Researcher: The target is a cystatin domain-containing protein from Enterococcus, possibly just one domain of it. The site is a largely hydrophobic surface of strands and neighbouring loops, and the binder is a nanobody, numbered sequentially rather than by an antibody scheme.

The target sequence: MTEIDGGITIPESPTITDEHKKLVEEARKTLDDSSEAIPFALLGTQVVAGTNYWILCKVNMFGPTQSEKLVTYKINKNLQDEVTLLEATTFEF

The starting nanobody: QLQLVESGGGLVQAGGSMRLSCAASRNENMILWGWHRQAPGKQRELVAKILLVFHFYADSVKGRFTISRDNTKNTVYLQMNSLKVEDTAVYYCAAKDFTDSGPYWGQGTQVTVSS

The two are predicted to dock like this:
Amino acid sequence: MTEIDGGITIPESPTITDEHKKLVEEARKTLDDSSEAIPFALLGTQVVAGTNYWILCKVNMFGPTQSEKLVTYKINKNLQDEVTLLEATTFEF
Amino acid sequence: QLQLVESGGGLVQAGGSMRLSCAASRNENMILWGWHRQAPGKQRELVAKILLVFHFYADSVKGRFTISRDNTKNTVYLQMNSLKVEDTAVYYCAAKDFTDSGPYWGQGTQVTVSS
């Protein structure tokens, strides 16, 4: 276990659990796009009033121009188990 | 603030080899590392990148260049073999952690391949 600035924990294994899959599914409900997200790596967690998660996903866009992107979702699950998508960041230079 | 420092550039004859290094100024877990290059009069182009354990290469360097990472030193390397005159460029290191929206770039190191 490794901690970085802001009290963020880097897991020893990036393994995705069923809980992480549910977090991504729930967080993505507010997105209004034609896409599918396949989570494959847990990048970090942060204890707040609840927990923040950074989950790396392969996102397939099924619109007029099909594309694949690597996206990190920053997701909060609060103490009432409510899930909010805080940020989506595409991993490209 | 993260700083990236490239080293290892210089002059090399065609057919030769060279190894570039890129070190982060602090012990921080980066998940995306990249090498880009820019030849005079051309746009900067991706050469190679590491995302977690996945390695990606531009078609023009596949089989000749190898990107690698020393997980204990926050250092990334680019091993360049069978160098060609067209590999002449300024090579830039880039990195991105998962908590930051912007990439960090080094100042660049010149690689010159002479015939």
């Amino acid at each position: 276990m490794t901690e970085i600035d802001g009290g963020i924990t880097i897991p020893e294994s990036p393994t995705i659990t069923d809980e992480h899959k549910k977090l991504v599914e729930e967080a993505r409900k507010t997105l209004d796009d034609s896409s599918e997200a396949i989570p494959f790596a847990l990048l970090g967690t942060q204890v707040v009033a609840g927990t923040n998660y950074w989950i790396l996903c392969k996102v397939n866009m099924f619109g007029p121009t099909q594309s694949e992107k690597l996206v990190t979702y920053k997701i909060n699950k609060n103490l009432q188990d409510e899930v909010t998508l805080l940020e989506a960041t595409t991993f490209e230079f | 603030q993260l700083q990236l420092v490239e080293s290892g550039g210089g002059l090399v004859q065609a057919g030769g080899s060279m190894r570039l290094s890129c070190a982060a100024s602090r012990n921080e877990n980066m998940i995306l590392w990249g090498w880009h290059r820019q030849a005079p009069g051309k746009q900067r182009e991706l050469v190679a990148k590491i995302l977690l354990v996945f390695h990606f290469y531009a078609d023009s360097v596949k089989g000749r260049f190898t990107i690698s990472r020393d997980n204990t030193k926050n250092t990334v390397y680019l091993q360049m073999n069978s160098l060609k005159v067209e590999d002449t460029a300024v090579y830039y290191c880039a990195a991105k952690d998962f908590t930051d929206s912007g990439p960090y770039w080094g100042q660049g190191t010149q690689v010159t391949v002479s015939s």

How do they meet?

Modeller: The binder's Ile31 and Leu32 in CDR1 lie against target Phe91, CDR2 covers target Phe40, Leu43, Leu56 and Leu70, and CDR3 stretches from target Ile8 and Trp54 to the terminal Phe93. Every structure and effect on binding here comes from computation, not experiment.

Researcher: What does G34Y+L52Y+K96L+T99Y do to affinity?

Modeller: It lowers predicted affinity, so the starting design remains the incumbent. In that binder, Gly34 grazes target Phe93, Leu52 meets target Leu43, Thr99 meets target Trp54, and Lys96 hydrogen-bonds to the backbone of target Thr90. The candidate has no reliable placement. Three new tyrosines may crowd the interface, but no single mutation can be blamed.

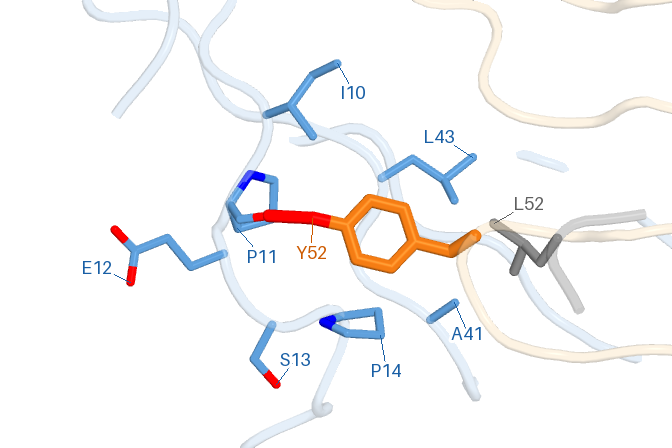
L52Y near target Pro14, Ala41 and Leu43, with the old side chain gray, the new one orange and target residues blue. In every panel, a dashed line is a polar contact in that particular model; the text counts only contacts that most of the models share.

Researcher: Explain what L51A+F54Y+F98L does to binding.

Modeller: It enhances predicted binding, and this candidate becomes the incumbent. In CDR2, Tyr54 keeps a ring against target Phe40, adds Lys58 and Leu70, and hydrogen-bonds to Glu68, so its hydroxyl seems to suit the polar rim of this greasy patch. Binder Ala51 only brushes target Leu56 and Leu70, where leucine packed. In CDR3, Leu98 keeps target Leu43 and Trp54 while trading Ile8, Ile10 and Gly44 for Ile4. Binder Lys49 also gains a salt bridge to target Glu92. The credit belongs to the set.

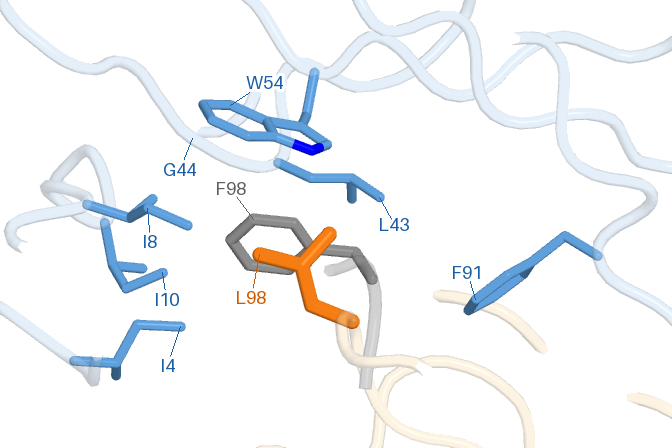
F98L among target Ile4, Ile8, Ile10, Leu43 and Trp54.

Researcher: Does E28V+T99L improve binding, or is it a liability?

Modeller: It improves modelled binding, and both mutations carry forward. Position 28 in CDR1 has no lasting contact before or after. In CDR3, Leu99 just reaches target Ile8, while binder Asp100 settles against target Thr89 and binder Lys96 against target Glu92. The loop may sit better, though the mutated residues' own contacts explain little.

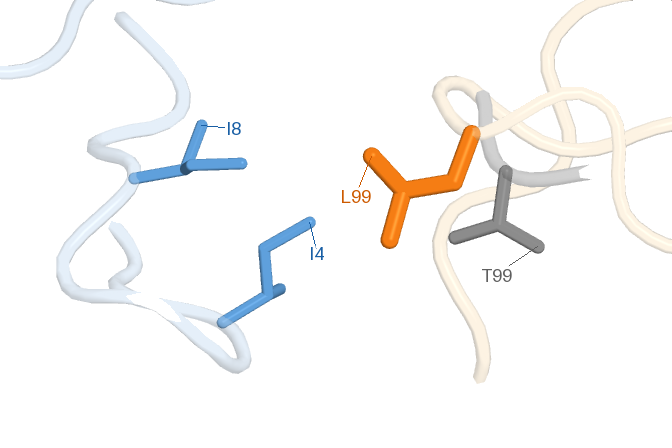
T99L beside target Ile4 and Ile8.

Researcher: Identify the impact of I31V+K49M+Y54L+A95V on binding strength.

Modeller: Predicted strength decreases, and the incumbent stays. The binder shifts, with Val31 keeping target Leu43 but losing Phe91. Binder Met49 exchanges the salt bridge for packing against target Leu70 and Phe91, Leu54 cannot hydrogen-bond to target Glu68, and Val95 loses a faint touch on target Phe93. The new hydrophobic contacts may not repay the lost polar ones.

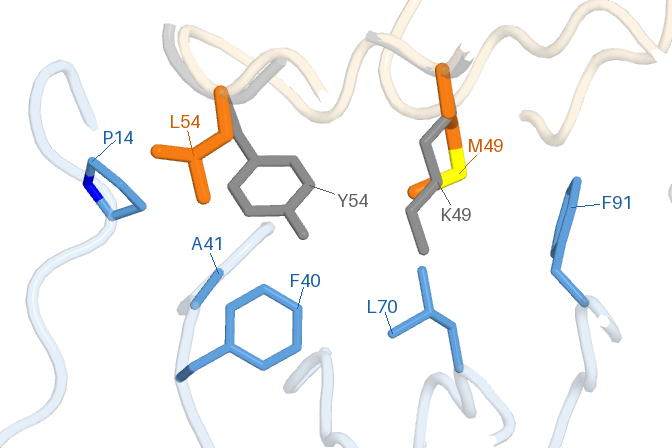
Y54L and K49M near target Pro14, Phe40, Leu70 and Phe91, with the old binder laid onto the new pose.

Researcher: What happens to affinity with A51Y+Y54F?

Modeller: It is predicted to fall sharply, so neither mutation is kept. No trustworthy pose emerges. Phenylalanine at binder position 54 lacks the hydroxyl for target Glu68, and tyrosine at 51 may be too big for the space alanine leaves beside target Phe40, Leu56 and Leu70.

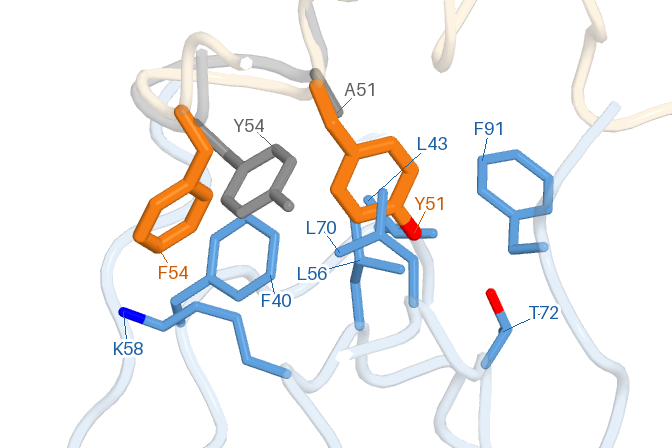
Y54F and A51Y laid onto the earlier pose, near target Phe40, Leu56, Lys58 and Leu70.

Researcher: Explain how N29Y+L32G+A51F affects binding.

Modeller: It impairs computed binding and is dropped. Binder Tyr29 gains packing with target Thr2, Ile4 and Ile10, and Phe51 with target Leu56 and Phe91. But Gly32 gives up leucine's hold on target Phe91, Glu92 and Phe93, the pose shifts, and binder Lys49 loses its salt bridge. The added rings apparently cannot make up for that disruption.

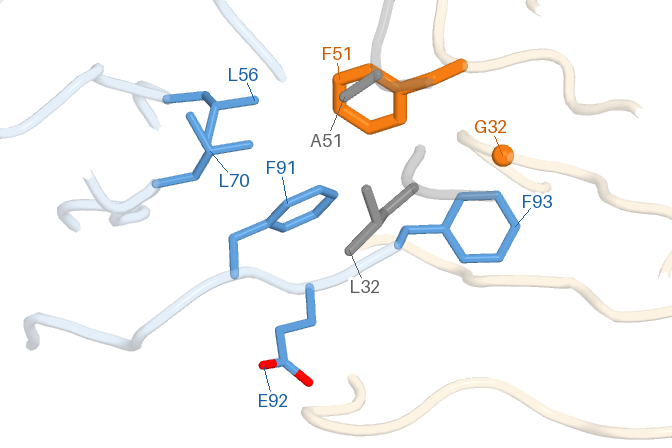
A51F and L32G by target Leu56, Phe91, Glu92 and Phe93.

Researcher: Is G34D+A51M+D97S+L98M an improvement or a liability?

Modeller: It's a serious predicted liability, and the incumbent stands. Binder Leu98 had rested on target Leu43 and Trp54, while the other three positions made only glancing contacts. The candidate cannot be placed with confidence. Burying the charge of binder Asp34 beside target Phe93 could be costly, but that is an inference.

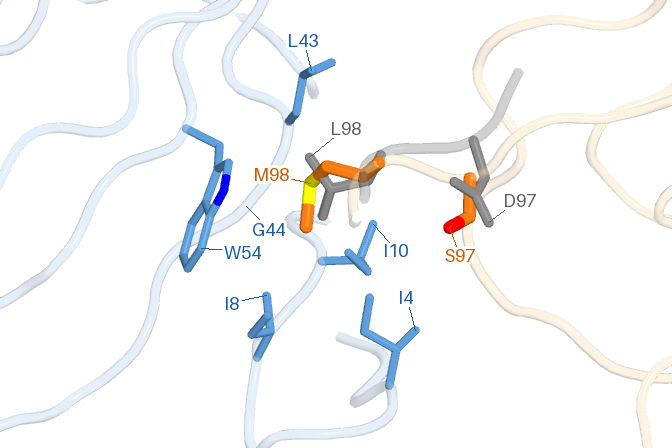
L98M and D97S near target Ile8, Ile10, Leu43 and Trp54.

Researcher: What is the impact of I31V+A94I+L99Y on binding strength?

Modeller: Computed strength decreases greatly, so the candidate is set aside. Binder Val31 and Ile94 keep their predecessors' partners, and Tyr99 leans more fully on target Ile8. Elsewhere, target Glu92 loses its contacts with binder Leu32, Lys49 and the Lys96 hydrogen bond, while binder Asp100 approaches the like-charged target Glu87. Repulsion and extra bulk against target Phe93 may both contribute.

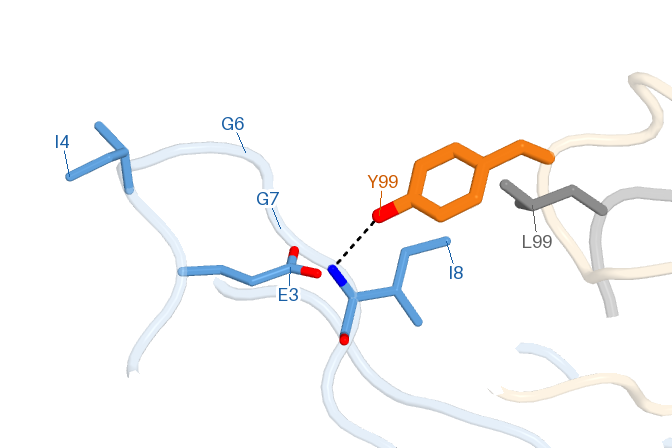
L99Y beside target Ile4, Gly7 and Ile8.

Researcher: What does V53W+Y54R+D97Y do to affinity?

Modeller: It greatly lowers expected affinity, and nothing is kept. Large rings replace binder Val53 and Asp97, which only skimmed target Phe40 and Phe91 respectively. Arginine removes binder Tyr54's ring and could bring positive charge near target Lys58. With no dependable pose, the cause stays uncertain.

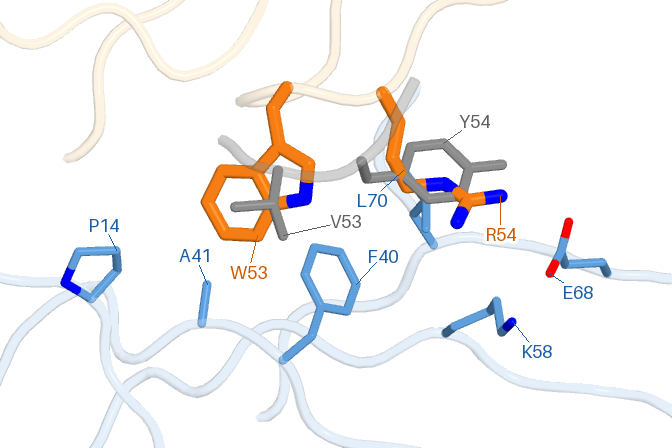
Y54R and V53W near target Phe40, Lys58, Glu68 and Leu70.

Researcher: Explain what L52I+Y54W+K96N+L98M does to binding.

Modeller: It severely impairs predicted binding, leaving the incumbent in place. Binder Ile52 adds target Ala41, and Met98 adds target Ile8 and Ile10. However, binder Trp54 keeps target Phe40 and Lys58 without Leu70 or the Glu68 hydrogen bond. Binder Asn96 loses the bond to target Glu92's backbone, and Ile31 leaves target Phe91. An aromatic ring alone may not be enough at position 54.

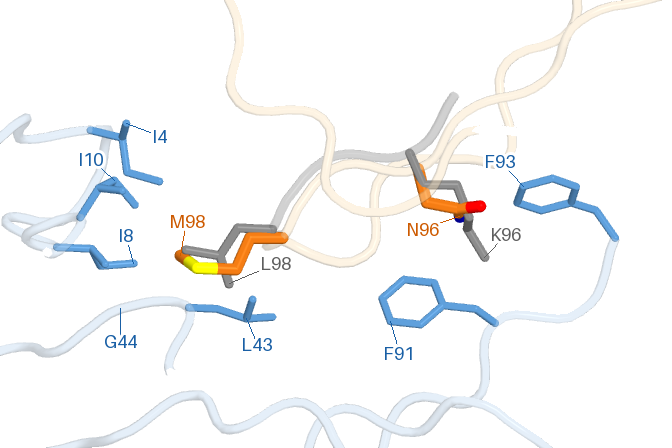
L98M and K96N with target Ile8, Ile10, Leu43, Phe91 and Phe93.

Researcher: Does L52V+V53T+K96I+S101K improve binding, or is it a liability?

Modeller: It improves predicted binding, and all four mutations enter the incumbent. Binder Val52 keeps target Pro14 and adds Ala41, Thr53 grazes target Phe40 as valine did, and position 101 still has no stable partner. Binder Ile96 retains only target Phe93, losing Phe91 and Glu92, and the binder's Lys49 salt bridge goes too. Isoleucine may be cheaper to bury beside a ring than lysine, but the contacts alone don't explain the gain.

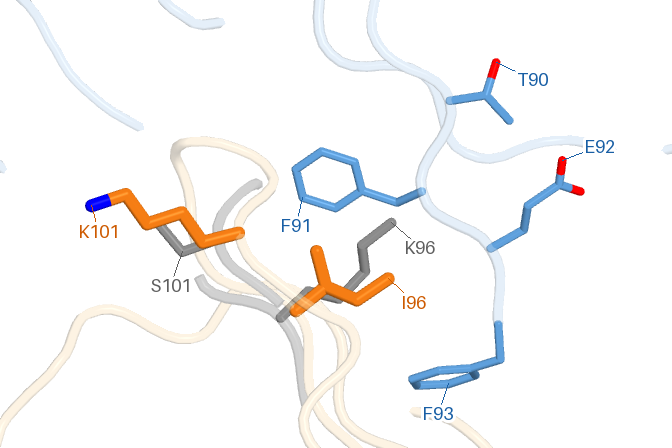
K96I and S101K with target Phe91, Glu92 and Phe93.

Researcher: Identify the impact of W33V+D100S on binding strength.

Modeller: Modelled strength decreases, so the pair is dropped. In CDR3, Ser100 loses aspartate's contact with target Thr89. In CDR1, position 33 only brushes target Phe93 with either side chain, so any cost there may lie in how tryptophan supports the nanobody itself.

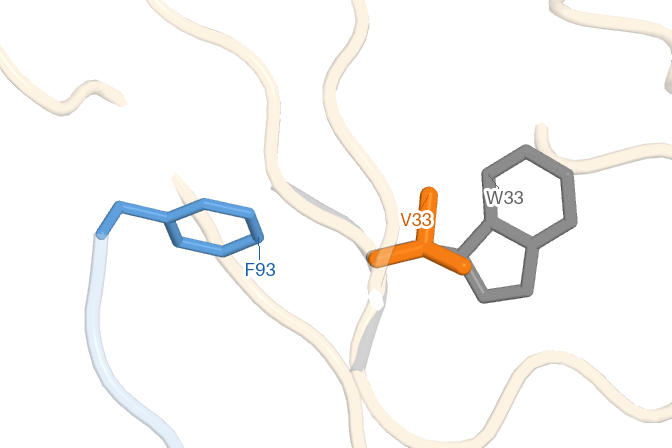
W33V beside target Phe93.

Researcher: What does W33V+G102K do to affinity?

Modeller: It lowers predicted affinity substantially, and the incumbent holds. Binder Val33 still skims target Phe93, position 102 makes no lasting contact either way, and Lys101 even gains a salt bridge to target Glu87. The contacts don't account for the loss. Replacing glycine might strain CDR3, on top of any cost of removing tryptophan.

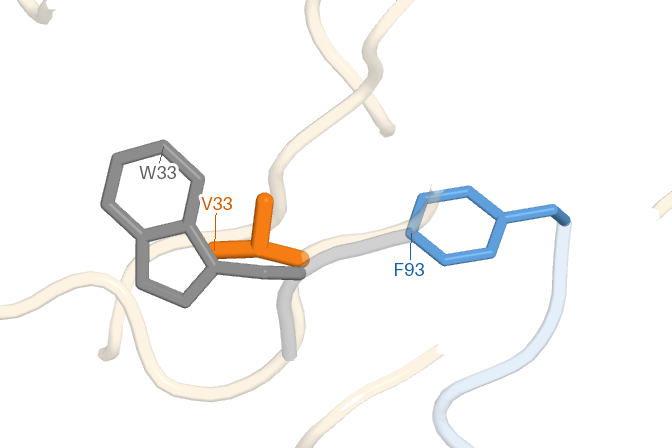
W33V in this candidate, next to target Phe93.

Researcher: Explain the effect of M30L+D100S on binding.

Modeller: It leaves computed binding about unchanged and isn't adopted. Binder position 30 has no steady partner before or after, and Ser100 only grazes target Thr89 and Phe91. Since D100S is tolerated here, W33V looks the likelier cause of the earlier loss when those two were paired.

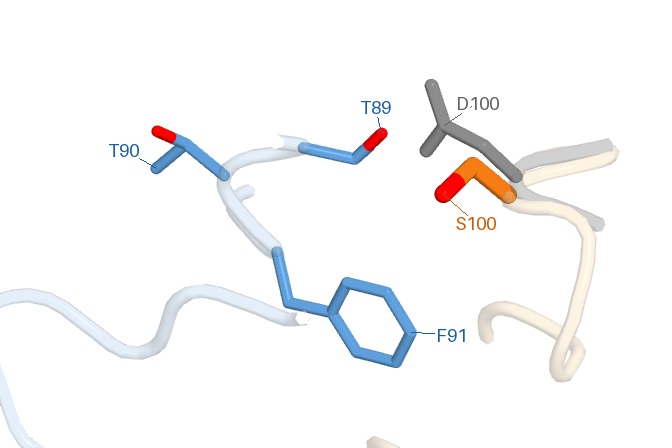
D100S near target Thr89, Thr90 and Phe91.

Researcher: Does I31Q+G34I+D97N help binding, or is it a liability?

Modeller: It's a major predicted liability and is discarded. No credible pose results. Glutamine puts a polar amide where binder Ile31 sat against target Leu43 and Phe91, and Ile34 adds bulk near target Phe93. Asn97 alters only a marginal contact. Every replacement of binder Gly34 coincides with an unreliable pose, suggesting little room there, although none comes alone.

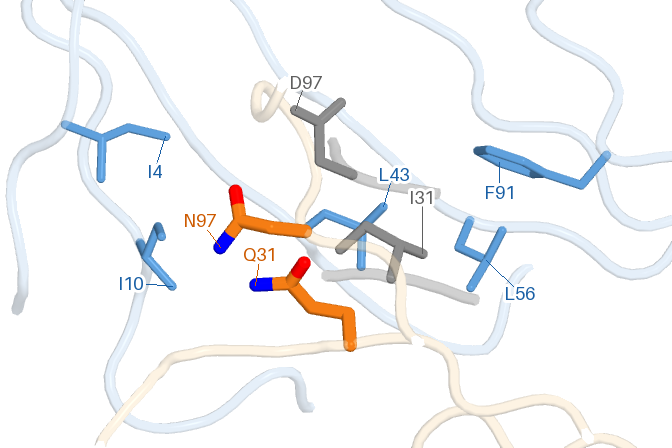
I31Q and D97N near target Ile10, Leu43, Leu56 and Phe91.

Researcher: Identify the impact of D97E+P103T on binding strength.

Modeller: Predicted strength is essentially unaffected, and the incumbent stays. In CDR3, Glu97 brushes target Phe91 as aspartate did, and Thr103 takes over proline's packing against target Phe93. Binder Lys101 gains a salt bridge to target Glu87 with no evident net benefit, perhaps because water competes for those charges.

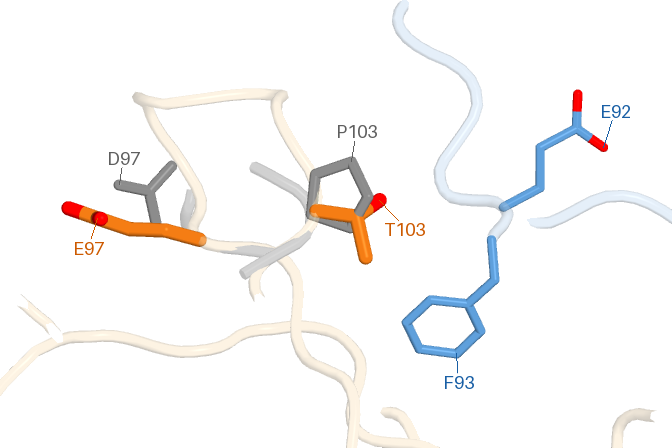
P103T and D97E by target Glu92 and Phe93.

Researcher: What does K49L+V52Y+Y54L+A95L do to affinity?

Modeller: It lowers modelled affinity steeply and is not kept. The binder docks differently: its Tyr52 meets target Ile10 instead of Pro14 and Ala41, while its Leu49 and, faintly, Leu95 touch target Phe91 instead of Phe93. Binder Leu54 lands on target Ala41, abandoning all of tyrosine's partners. CDR2 seems to have lost its anchoring.

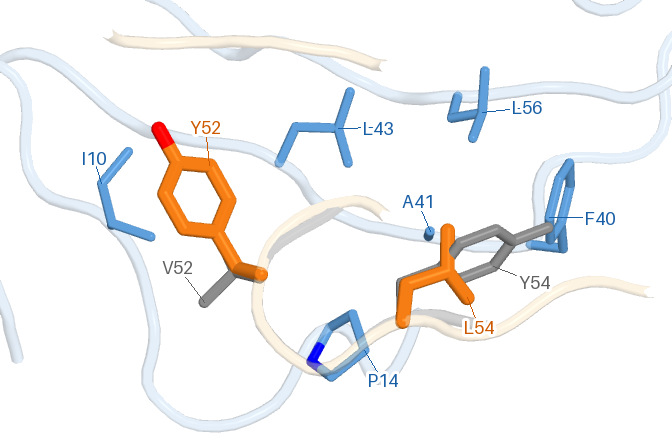
Y54L and V52Y near target Ile10, Pro14, Phe40 and Ala41, with the old binder laid onto the new pose.

Researcher: Explain what I31S+W33V does to binding.

Modeller: It impairs predicted binding, so the incumbent remains. Small, polar Ser31 lets go of target Leu43 and Phe91, although binder Met30 moves against target Ile10 and Leu43. Binder Val33 still grazes target Phe93, while Pro103 loses its packing there. With W33V present, serine's share of the loss is unclear.

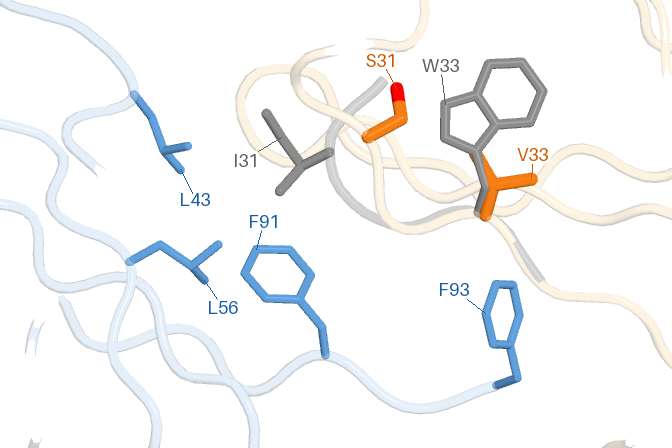
I31S and W33V with target Leu43, Phe91 and Phe93.

Researcher: Is N29L+L98I an improvement or a liability?

Modeller: It's a liability in the prediction and is dropped. Binder Leu29 contacts target Ile10, as asparagine does in the incumbent. Binder Ile98 keeps target Leu43 but loses Trp54, so branching nearer the backbone may fit this spot less well.

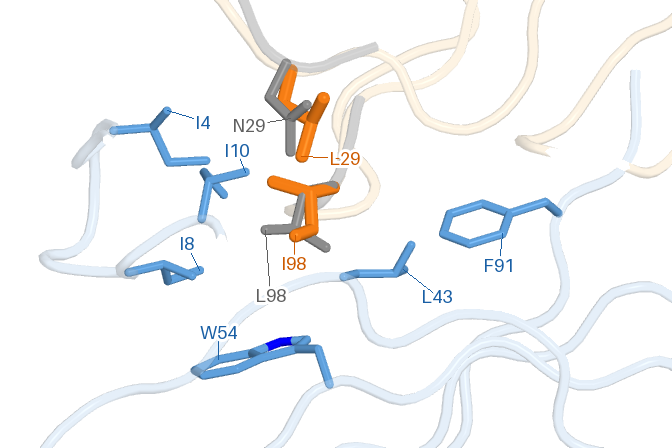
L98I and N29L near target Ile10, Leu43 and Trp54.

Researcher: Which design comes out best overall?

Modeller: The one carrying L51A+F54Y+F98L, E28V+T99L and L52V+V53T+K96I+S101K. It is predicted to bind far better than the start, with moderate confidence in its interface.

Its sequence: QLQLVESGGGLVQAGGSMRLSCAASRNVNMILWGWHRQAPGKQRELVAKIAVTYHFYADSVKGRFTISRDNTKNTVYLQMNSLKVEDTAVYYCAAIDLLDKGPYWGQGTQVTVSS

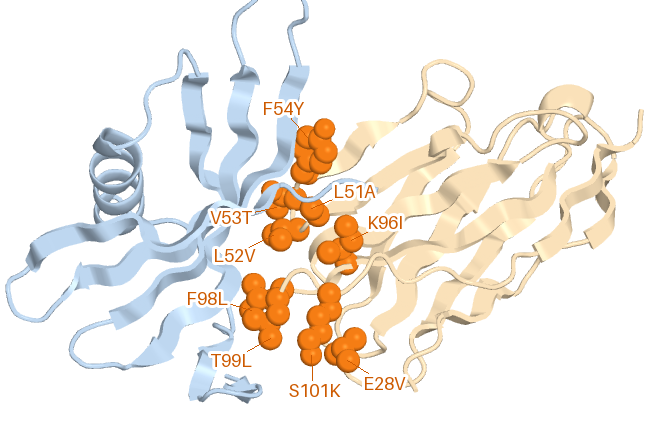
The whole final complex, with the target pale blue, the binder pale orange and side chains that differ from the start as orange spheres.

Researcher: What does this target want from a binder?

Modeller: The predictions favor compact hydrophobic side chains across the site. Binder Ile31 spans target Leu43 and Phe91, Leu98 spans target Leu43 and Trp54, and Val52 covers target Pro14 and Ala41. Target Phe93 is surrounded by binder Leu32, His36, Ala94, Ile96 and Pro103, with threonine apparently tolerated at 103. At binder position 54 they favor tyrosine, which combines packing on target Phe40, Lys58 and Leu70 with a hydrogen bond to Glu68. Salt bridges to target Glu87 or Glu92 appear optional.

They disfavor candidates that replace binder Tyr54, Trp33 or Gly34, strip the side chain from 32, make 31 polar, or put large rings at 51 or 52. Because the mutations come in groups, each of these preferences is an inference.